Q: How does a nanobody grip a surface where acidic and basic side chains lie among hydrophobic ones? The target is a CBS domain-containing protein from Nitrososphaeria.

Target sequence: MKAFDLMSTDLEAARENATITEIGTRLILRSINGLPIIEEDGKVIGILTIIDILRAIKENKDLDTLKAKDLMTSNPKTVNQQTDMIEIIKLMDNEGIEMVPVVDENNDNRLIGVVSRKDILEEKFNERFVTLGMKKTITKSMGE

Starting nanobody: EVQLVESGGGLVQAGGSLRLSCVASGIIFENSIMAWYRQPPGNERDWVATITTAFTFYADSVKGRFTVSRDNAKNTLYLQMNSLEPEDTATYYCWDIGGLIWGQGTLVTVSS

Predicted complex (target, then binder):
Amino acid sequence: MKAFDLMSTDLEAARENATITEIGTRLILRSINGLPIIEEDGKVIGILTIIDILRAIKENKDLDTLKAKDLMTSNPKTVNQQTDMIEIIKLMDNEGIEMVPVVDENNDNRLIGVVSRKDILEEKFNERFVTLGMKKTITKSMGE
Amino acid sequence: EVQLVESGGGLVQAGGSLRLSCVASGIIFENSIMAWYRQPPGNERDWVATITTAFTFYADSVKGRFTVSRDNAKNTLYLQMNSLEPEDTATYYCWDIGGLIWGQGTLVTVSS
């Protein structure tokens, strides 16, 4: 299994000047733990997670004045679409990260997907769900 | 500033085809990550398809019937919808991933 097979089907991202209120609302409504931060041209420059926002609250910061660039982890670890599942798991474990942006290394590291811990678990358990008579509901394809 | 204008909706019989268009302005379209969403009457907005610079993704309910594509020279995103079914009836929206503004959408009605 490769990053392409594991990537989230409903891609979420934000730009560096997005407000923390906007991002926090999206994380809640989408039930996701974080999202990549991108430039106007789609280049990945950061990751922002729920814990980053919670840390700002702990530090008594005014969320209404904060933007993604103020709280994001800059220069995040990324993978490409051909990166093997075990390599992604090792990266997550070694770095203590819940999600990894998938980038097109041949196109200025532009965002093409995201892999989360949940995505990997869901895909791994999908075979178990099929064995138990449950249906797989999500498919992916390459193309334009 | 950023503006997304959907068009091409209408009334179509089940089994028919329709092509939706979304003209984008105020973004760097050729590098953008674009998506189609739909909102069936009385329901929440559902994801339909996403196109990146390298890949396309589809909801299982539309895979094999719908095709997302783009024309960078025209700043236009397309959704080709084939083998339409009544459950495809919805207002269809395009979306710039990372953006904050939805357009008005275009209504597709599929009659049986």

A: It has to cover nonpolar patches while finding partners for any polar groups it buries. All structures and outcomes here come from computation, and none is measured. Numbering runs sequentially along each chain, not by an antibody scheme. Each mutant is made from the working design, meaning the best nanobody so far.

Q: In the binder's CDR2, A54 grazes target D104 and I112. Is A54F a favourable change for binding?

A: No, it is predicted to be unfavourable, so alanine stays. No reliable pose emerges, though a phenyl ring may be too bulky here.

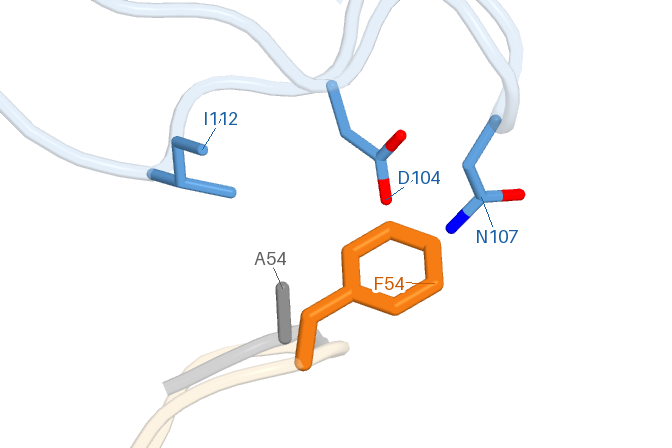
A54F is overlaid on the earlier pose near target D104, N107 and I112, with the old side chain gray, the new one orange and target residues blue. In every panel, a dashed line is a polar contact in that particular model; the text goes by what most predictions agree on, which may be fewer bonds.

Q: In CDR3, D96 forms a salt bridge with target R15. Does D96K outperform the working design?

A: It underperforms in the prediction and has no dependable placement. Lysine probably turns an attraction to R15 into repulsion.

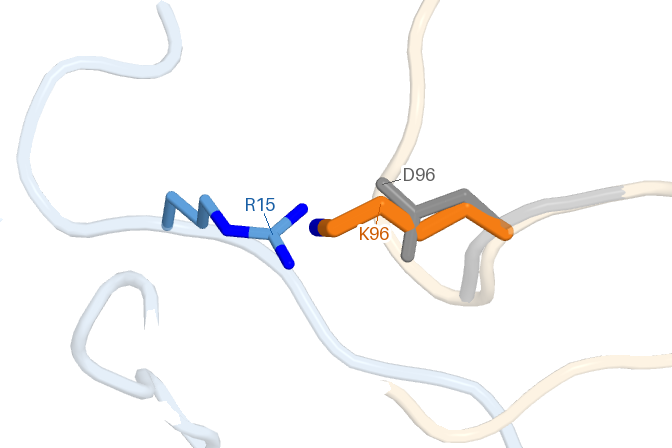
D96K is overlaid on the earlier pose beside target R15.

Q: G98, also in CDR3, lightly touches target A13, A14, R15 and R26. What does G98L do to affinity?

A: Predicted affinity decreases, and the pose is uncertain. Glycine may let the loop lie closer to the target than leucine can.

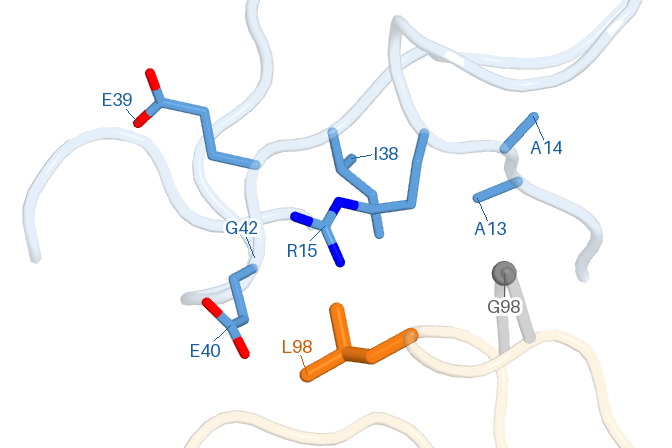
G98L is shown with target A13, A14, R15 and I38.

Q: Back at the salt bridge between binder D96 and target R15, is D96R favourable?

A: No, the prediction is unfavourable, with no trustworthy pose. Both positive replacements lose ground, suggesting that R15 favours an opposite charge here.

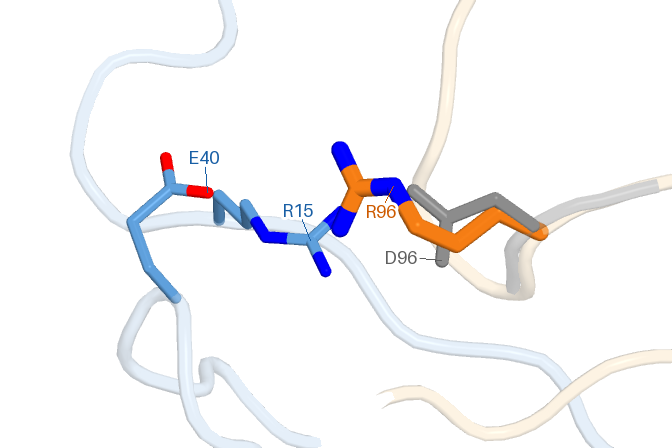
D96R is overlaid on the earlier pose near target R15 and E40.

Q: In CDR2, A54 grazes target D104 and I112, while F55 rests against target F4, Q81 and I112. Does A54R/F55G beat the working design?

A: It is predicted to do worse and cannot be placed reliably. Losing the ring plausibly costs hydrophobic contact, but the arginine could also contribute.

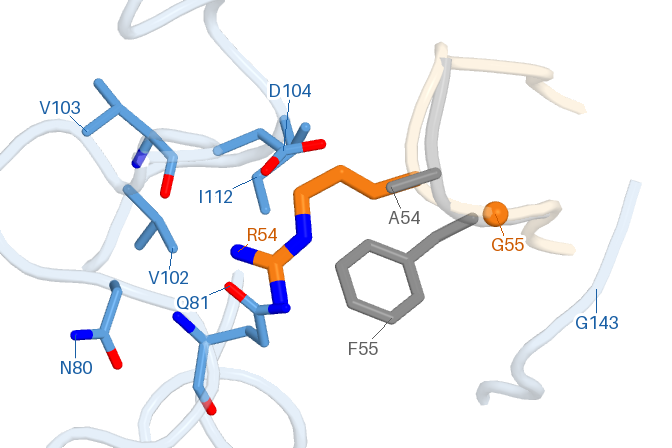
A54R/F55G is overlaid on the earlier pose near target Q81, D104 and I112.

Q: F57 in CDR2 lies against target M7. How does F57Y affect affinity?

A: Predicted affinity increases, and this mutant becomes the working design. Y57 contacts target M7, T9 and I112 and hydrogen bonds to the I112 backbone. Elsewhere, binder I33 gains contact with target G42, and binder I97 makes a backbone hydrogen bond to target R15. The hydroxyl probably adds a polar anchor while the ring preserves the packing.

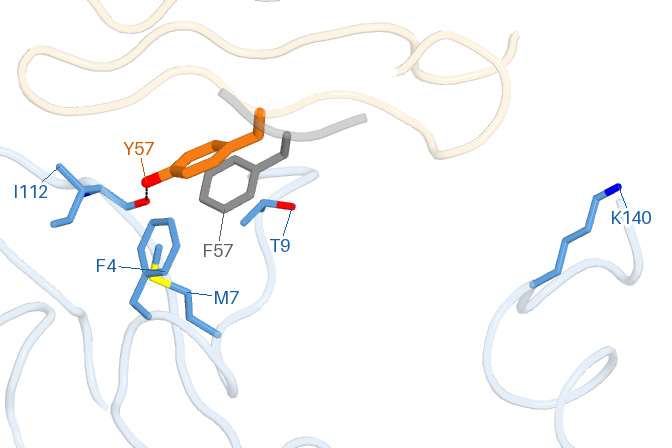
F57Y is shown with target M7, T9 and I112.

Q: In CDR3, G98 skims target A13, A14, R15 and R26, and L100 leans on target E22. Is G98P/L100N a favourable change?

A: No, it is predicted to be strongly unfavourable, without a credible pose. Proline may distort the loop, although this pair cannot separate the two effects.

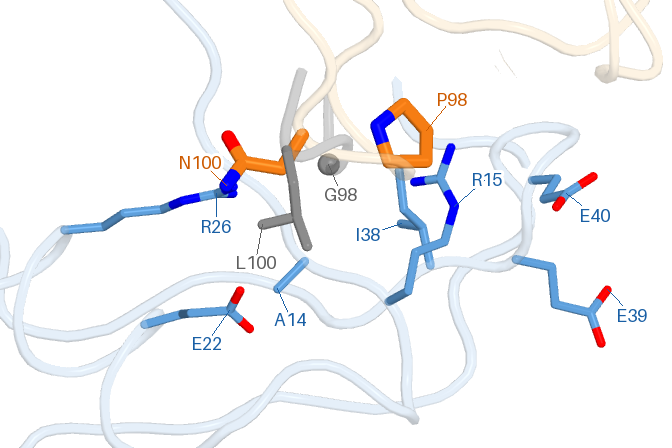
G98P/L100N is overlaid on the earlier pose near target A14, R15, E22 and R26.

Q: S32 in CDR1 just reaches target E40 and D41, and binder G98 has those same light contacts. Does S32Y/G98P outperform the working design?

A: It falls far short in the prediction, again with an unresolved pose. The shared proline is a suspect, but the bulky tyrosine could also be responsible.

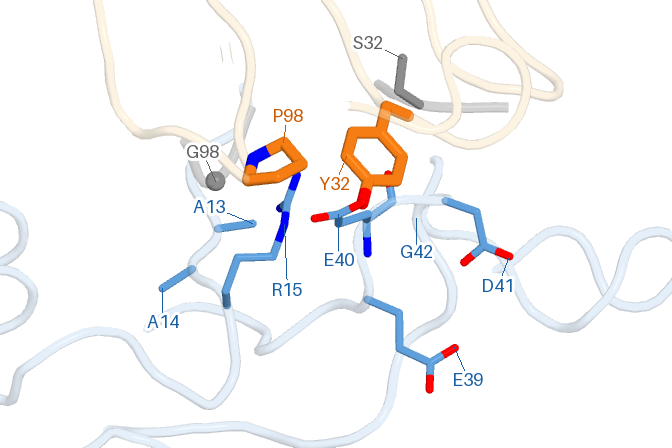
S32Y/G98P is overlaid on the earlier pose near target A13, R15, E40 and D41.

Q: T52 in CDR2 sits against target I112. What is the effect of T52V on affinity?

A: Computed affinity drops sharply, and no reliable pose shows why. Valine is about the size of threonine, so the lost hydroxyl may matter, perhaps in shaping the loop.

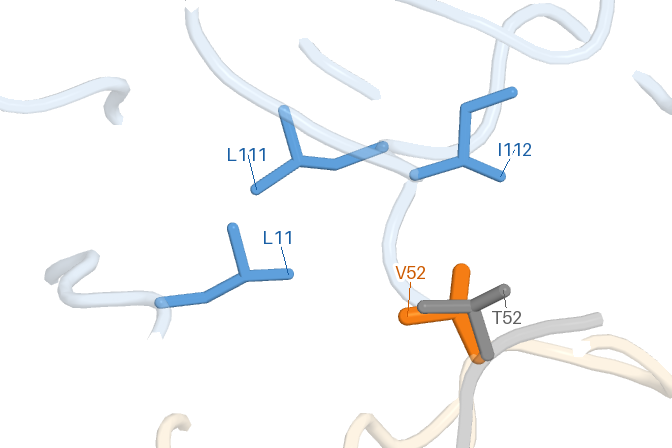
T52V is overlaid on the earlier pose near target L11, L111 and I112.

Q: I28 in CDR1 touches target E40 and makes a backbone hydrogen bond to it. Is I28N favourable?

A: It is predicted to be neutral, so isoleucine stays. N28 still touches E40, without the hydrogen bond. Binder W95 gains contact with target R26, while binder Y37 loses a hydrogen bond to target D10. These shifts may roughly cancel.

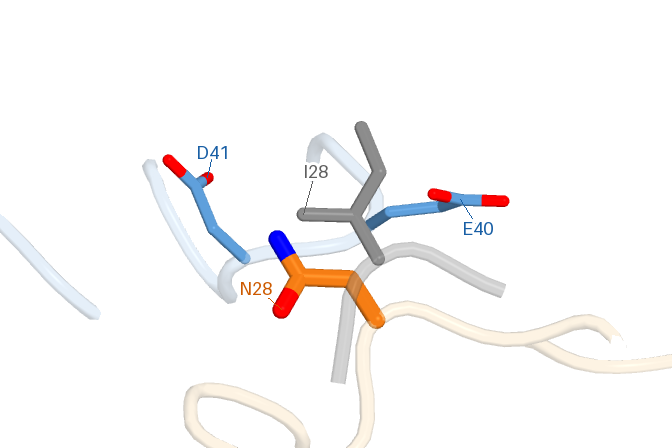
I28N is shown with target E40 and D41.

Q: Binder F55 meets target F4, Q81 and I112, and binder G98 brushes target A13, A14, R15 and R26. Does F55M/G98E do better than the working design?

A: No, predicted binding is far worse, with no settled pose. Removing the ring, crowding CDR3 with glutamate, or both could account for it.

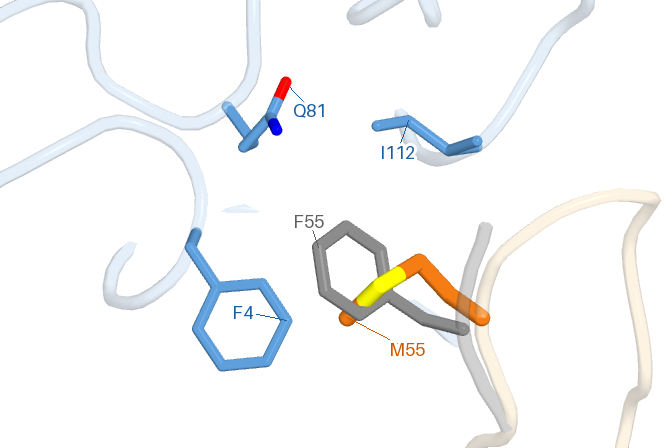
F55M is overlaid on the earlier pose near target F4, Q81 and I112.

Q: T53 in CDR2 currently contacts target R110, and L100 in CDR3 contacts target E22. How does T53Y/L100M change affinity?

A: Predicted affinity rises greatly, and both replacements join Y57 in the working design. Y53 hydrogen bonds to target D104 and lies against D104, N107 and R110. M100 spreads across target A14, E22, I23 and R26. Both seem to reach more surface, so neither gets sole credit.

Binder G98 also gains a backbone-to-backbone hydrogen bond with target R15, and binder W95 and I97 pick up target R26 and E12, respectively. In exchange, binder I28 loses its hydrogen bond to target E40, and binder I33 and T52 lose their respective contacts with target G42 and I112.

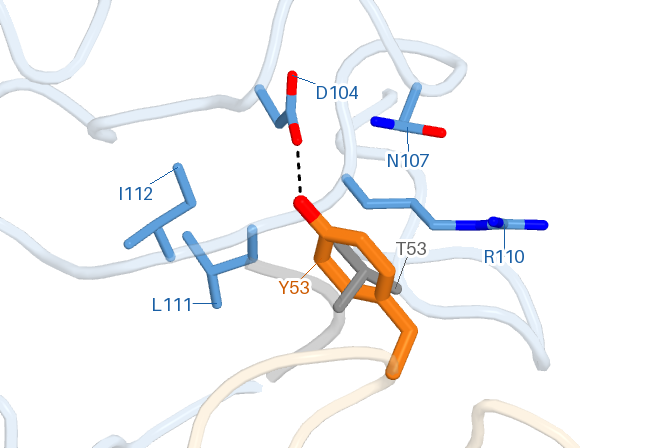
T53Y is shown with target D104, N107 and R110.

Q: Binder F55 now rests on target I112. Is F55V a favourable change?

A: No, it is predicted to be highly unfavourable. V55 still touches I112, and binder N31 loses contact with target D41. That hardly explains so large a drop, though valine may cover the hydrophobic patch less fully than a ring.

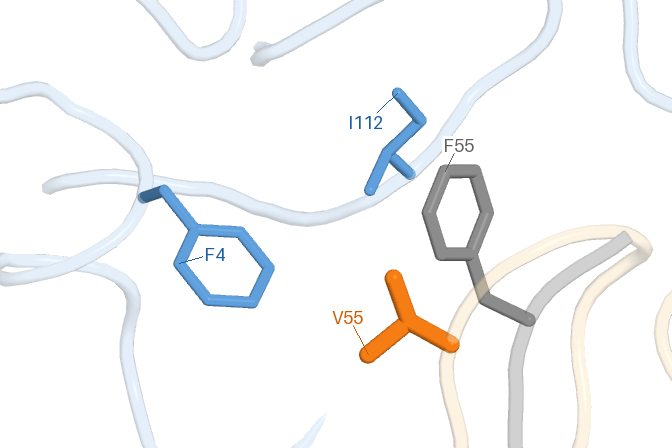
F55V is shown with target F4 and I112.

Q: In CDR3, I97 lies along target L11, E12 and A13, and G98 has its backbone bond with target R15. Does I97P/G98P outperform the working design?

A: It is predicted to underperform. P97 makes a backbone hydrogen bond to target R26, P98 contacts target A13, A14, R15 and I38, and binder T50 gains a hydrogen bond to the backbone of target T9. However, the isoleucine packing and the bond to R15 disappear. Proline's rigidity and missing amide hydrogen are plausible causes, at either position.

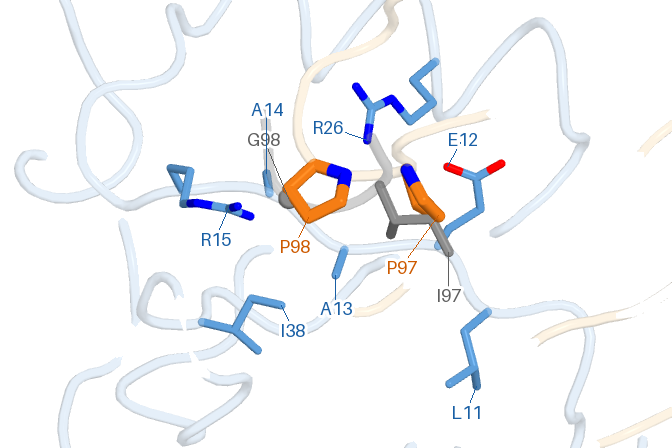
I97P/G98P is shown with target A13, A14, R15, R26 and I38.

Q: E30 in CDR1 has no lasting contact with the target. What does E30N do to affinity?

A: There is no discernible predicted effect, so glutamate stays. N30 only grazes target D41, probably too peripheral a contact to matter.

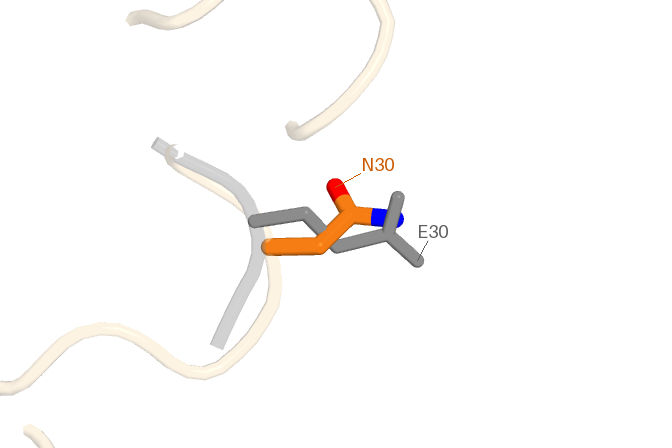
E30N is shown with no target residue close enough to draw.

Q: G99 in CDR3 makes faint contact with target R15. Is G99R favourable?

A: It is predicted to be neither helpful nor harmful, and glycine stays. R99 lies against target E40 and forms a salt bridge with it, but also approaches the positive R15, which loses its bridge to binder D96. Binder S32 gains a hydrogen bond to the E40 backbone, while binder I28 loses contact with E40. One charge pair seems to be traded for another.

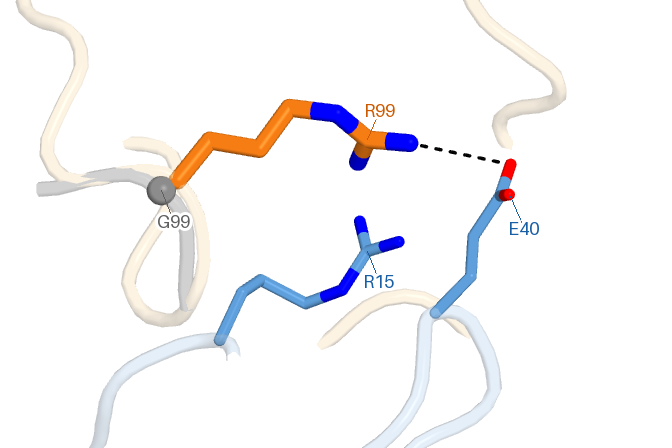
G99R is shown with target R15 and E40.

Q: Binder M100 contacts target A14, E22, I23 and R26. Does M100N outperform the working design?

A: Yes, it is predicted to bind better and is kept. N100 hydrogen bonds to E22 and lies against E22 and R26. Binder T50 gains a hydrogen bond to the backbone of target T9, and binder I97 gains a backbone bond to target R26, while binder Y37 loses its bond to target D10. A small amide probably suits these charged neighbours better than methionine. That points to proline as the problem in G98P/L100N, although the background differs.

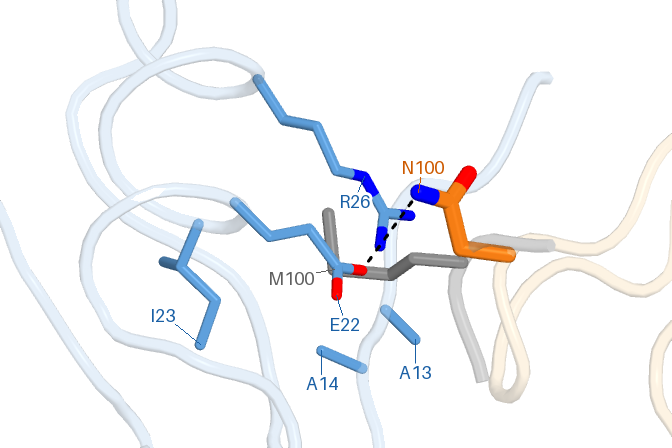
M100N is shown with target A14, E22, I23 and R26.

Q: Which design is best overall?

A: The one carrying T53Y/F57Y/L100N, which is predicted to bind far better than the start and has a confidently modelled interface.

Final sequence: EVQLVESGGGLVQAGGSLRLSCVASGIIFENSIMAWYRQPPGNERDWVATITYAFTYYADSVKGRFTVSRDNAKNTLYLQMNSLEPEDTATYYCWDIGGNIWGQGTLVTVSS

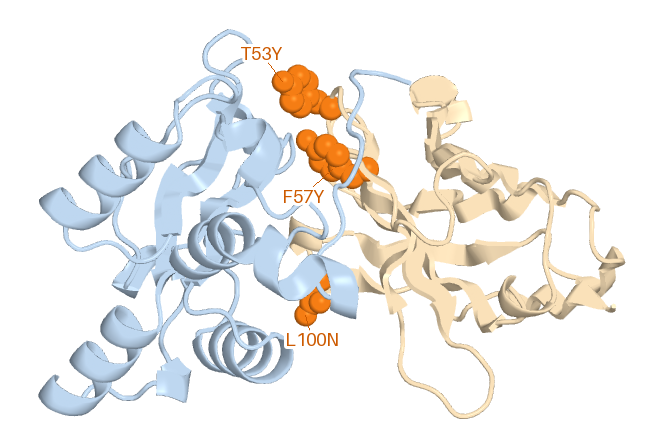
The final complex is shown with the target pale blue, the binder pale orange and side chains that differ from the start as orange spheres.

Q: What does this target want from a binder?

A: The predictions favour an aromatic CDR2: F55 against the hydrophobic target F4 and I112, with Y53 and Y57 both packing and hydrogen bonding, to target D104 and the I112 backbone respectively. In CDR3 they favour acidic D96 opposite target R15, hydrophobic I97 along target L11 to A13, glycine at 98 for a close backbone approach, and polar N100 beside target E22. Support for Y53 and I97 comes only from paired replacements.

They disfavour a positive charge at binder position 96, phenylalanine at 54, valine at 52 and loss of the ring at 55. Every mutant replacing G98 also fares worse, though only leucine is tried alone. The replacements at 28, 30 and 99 are tolerated but bring no predicted gain.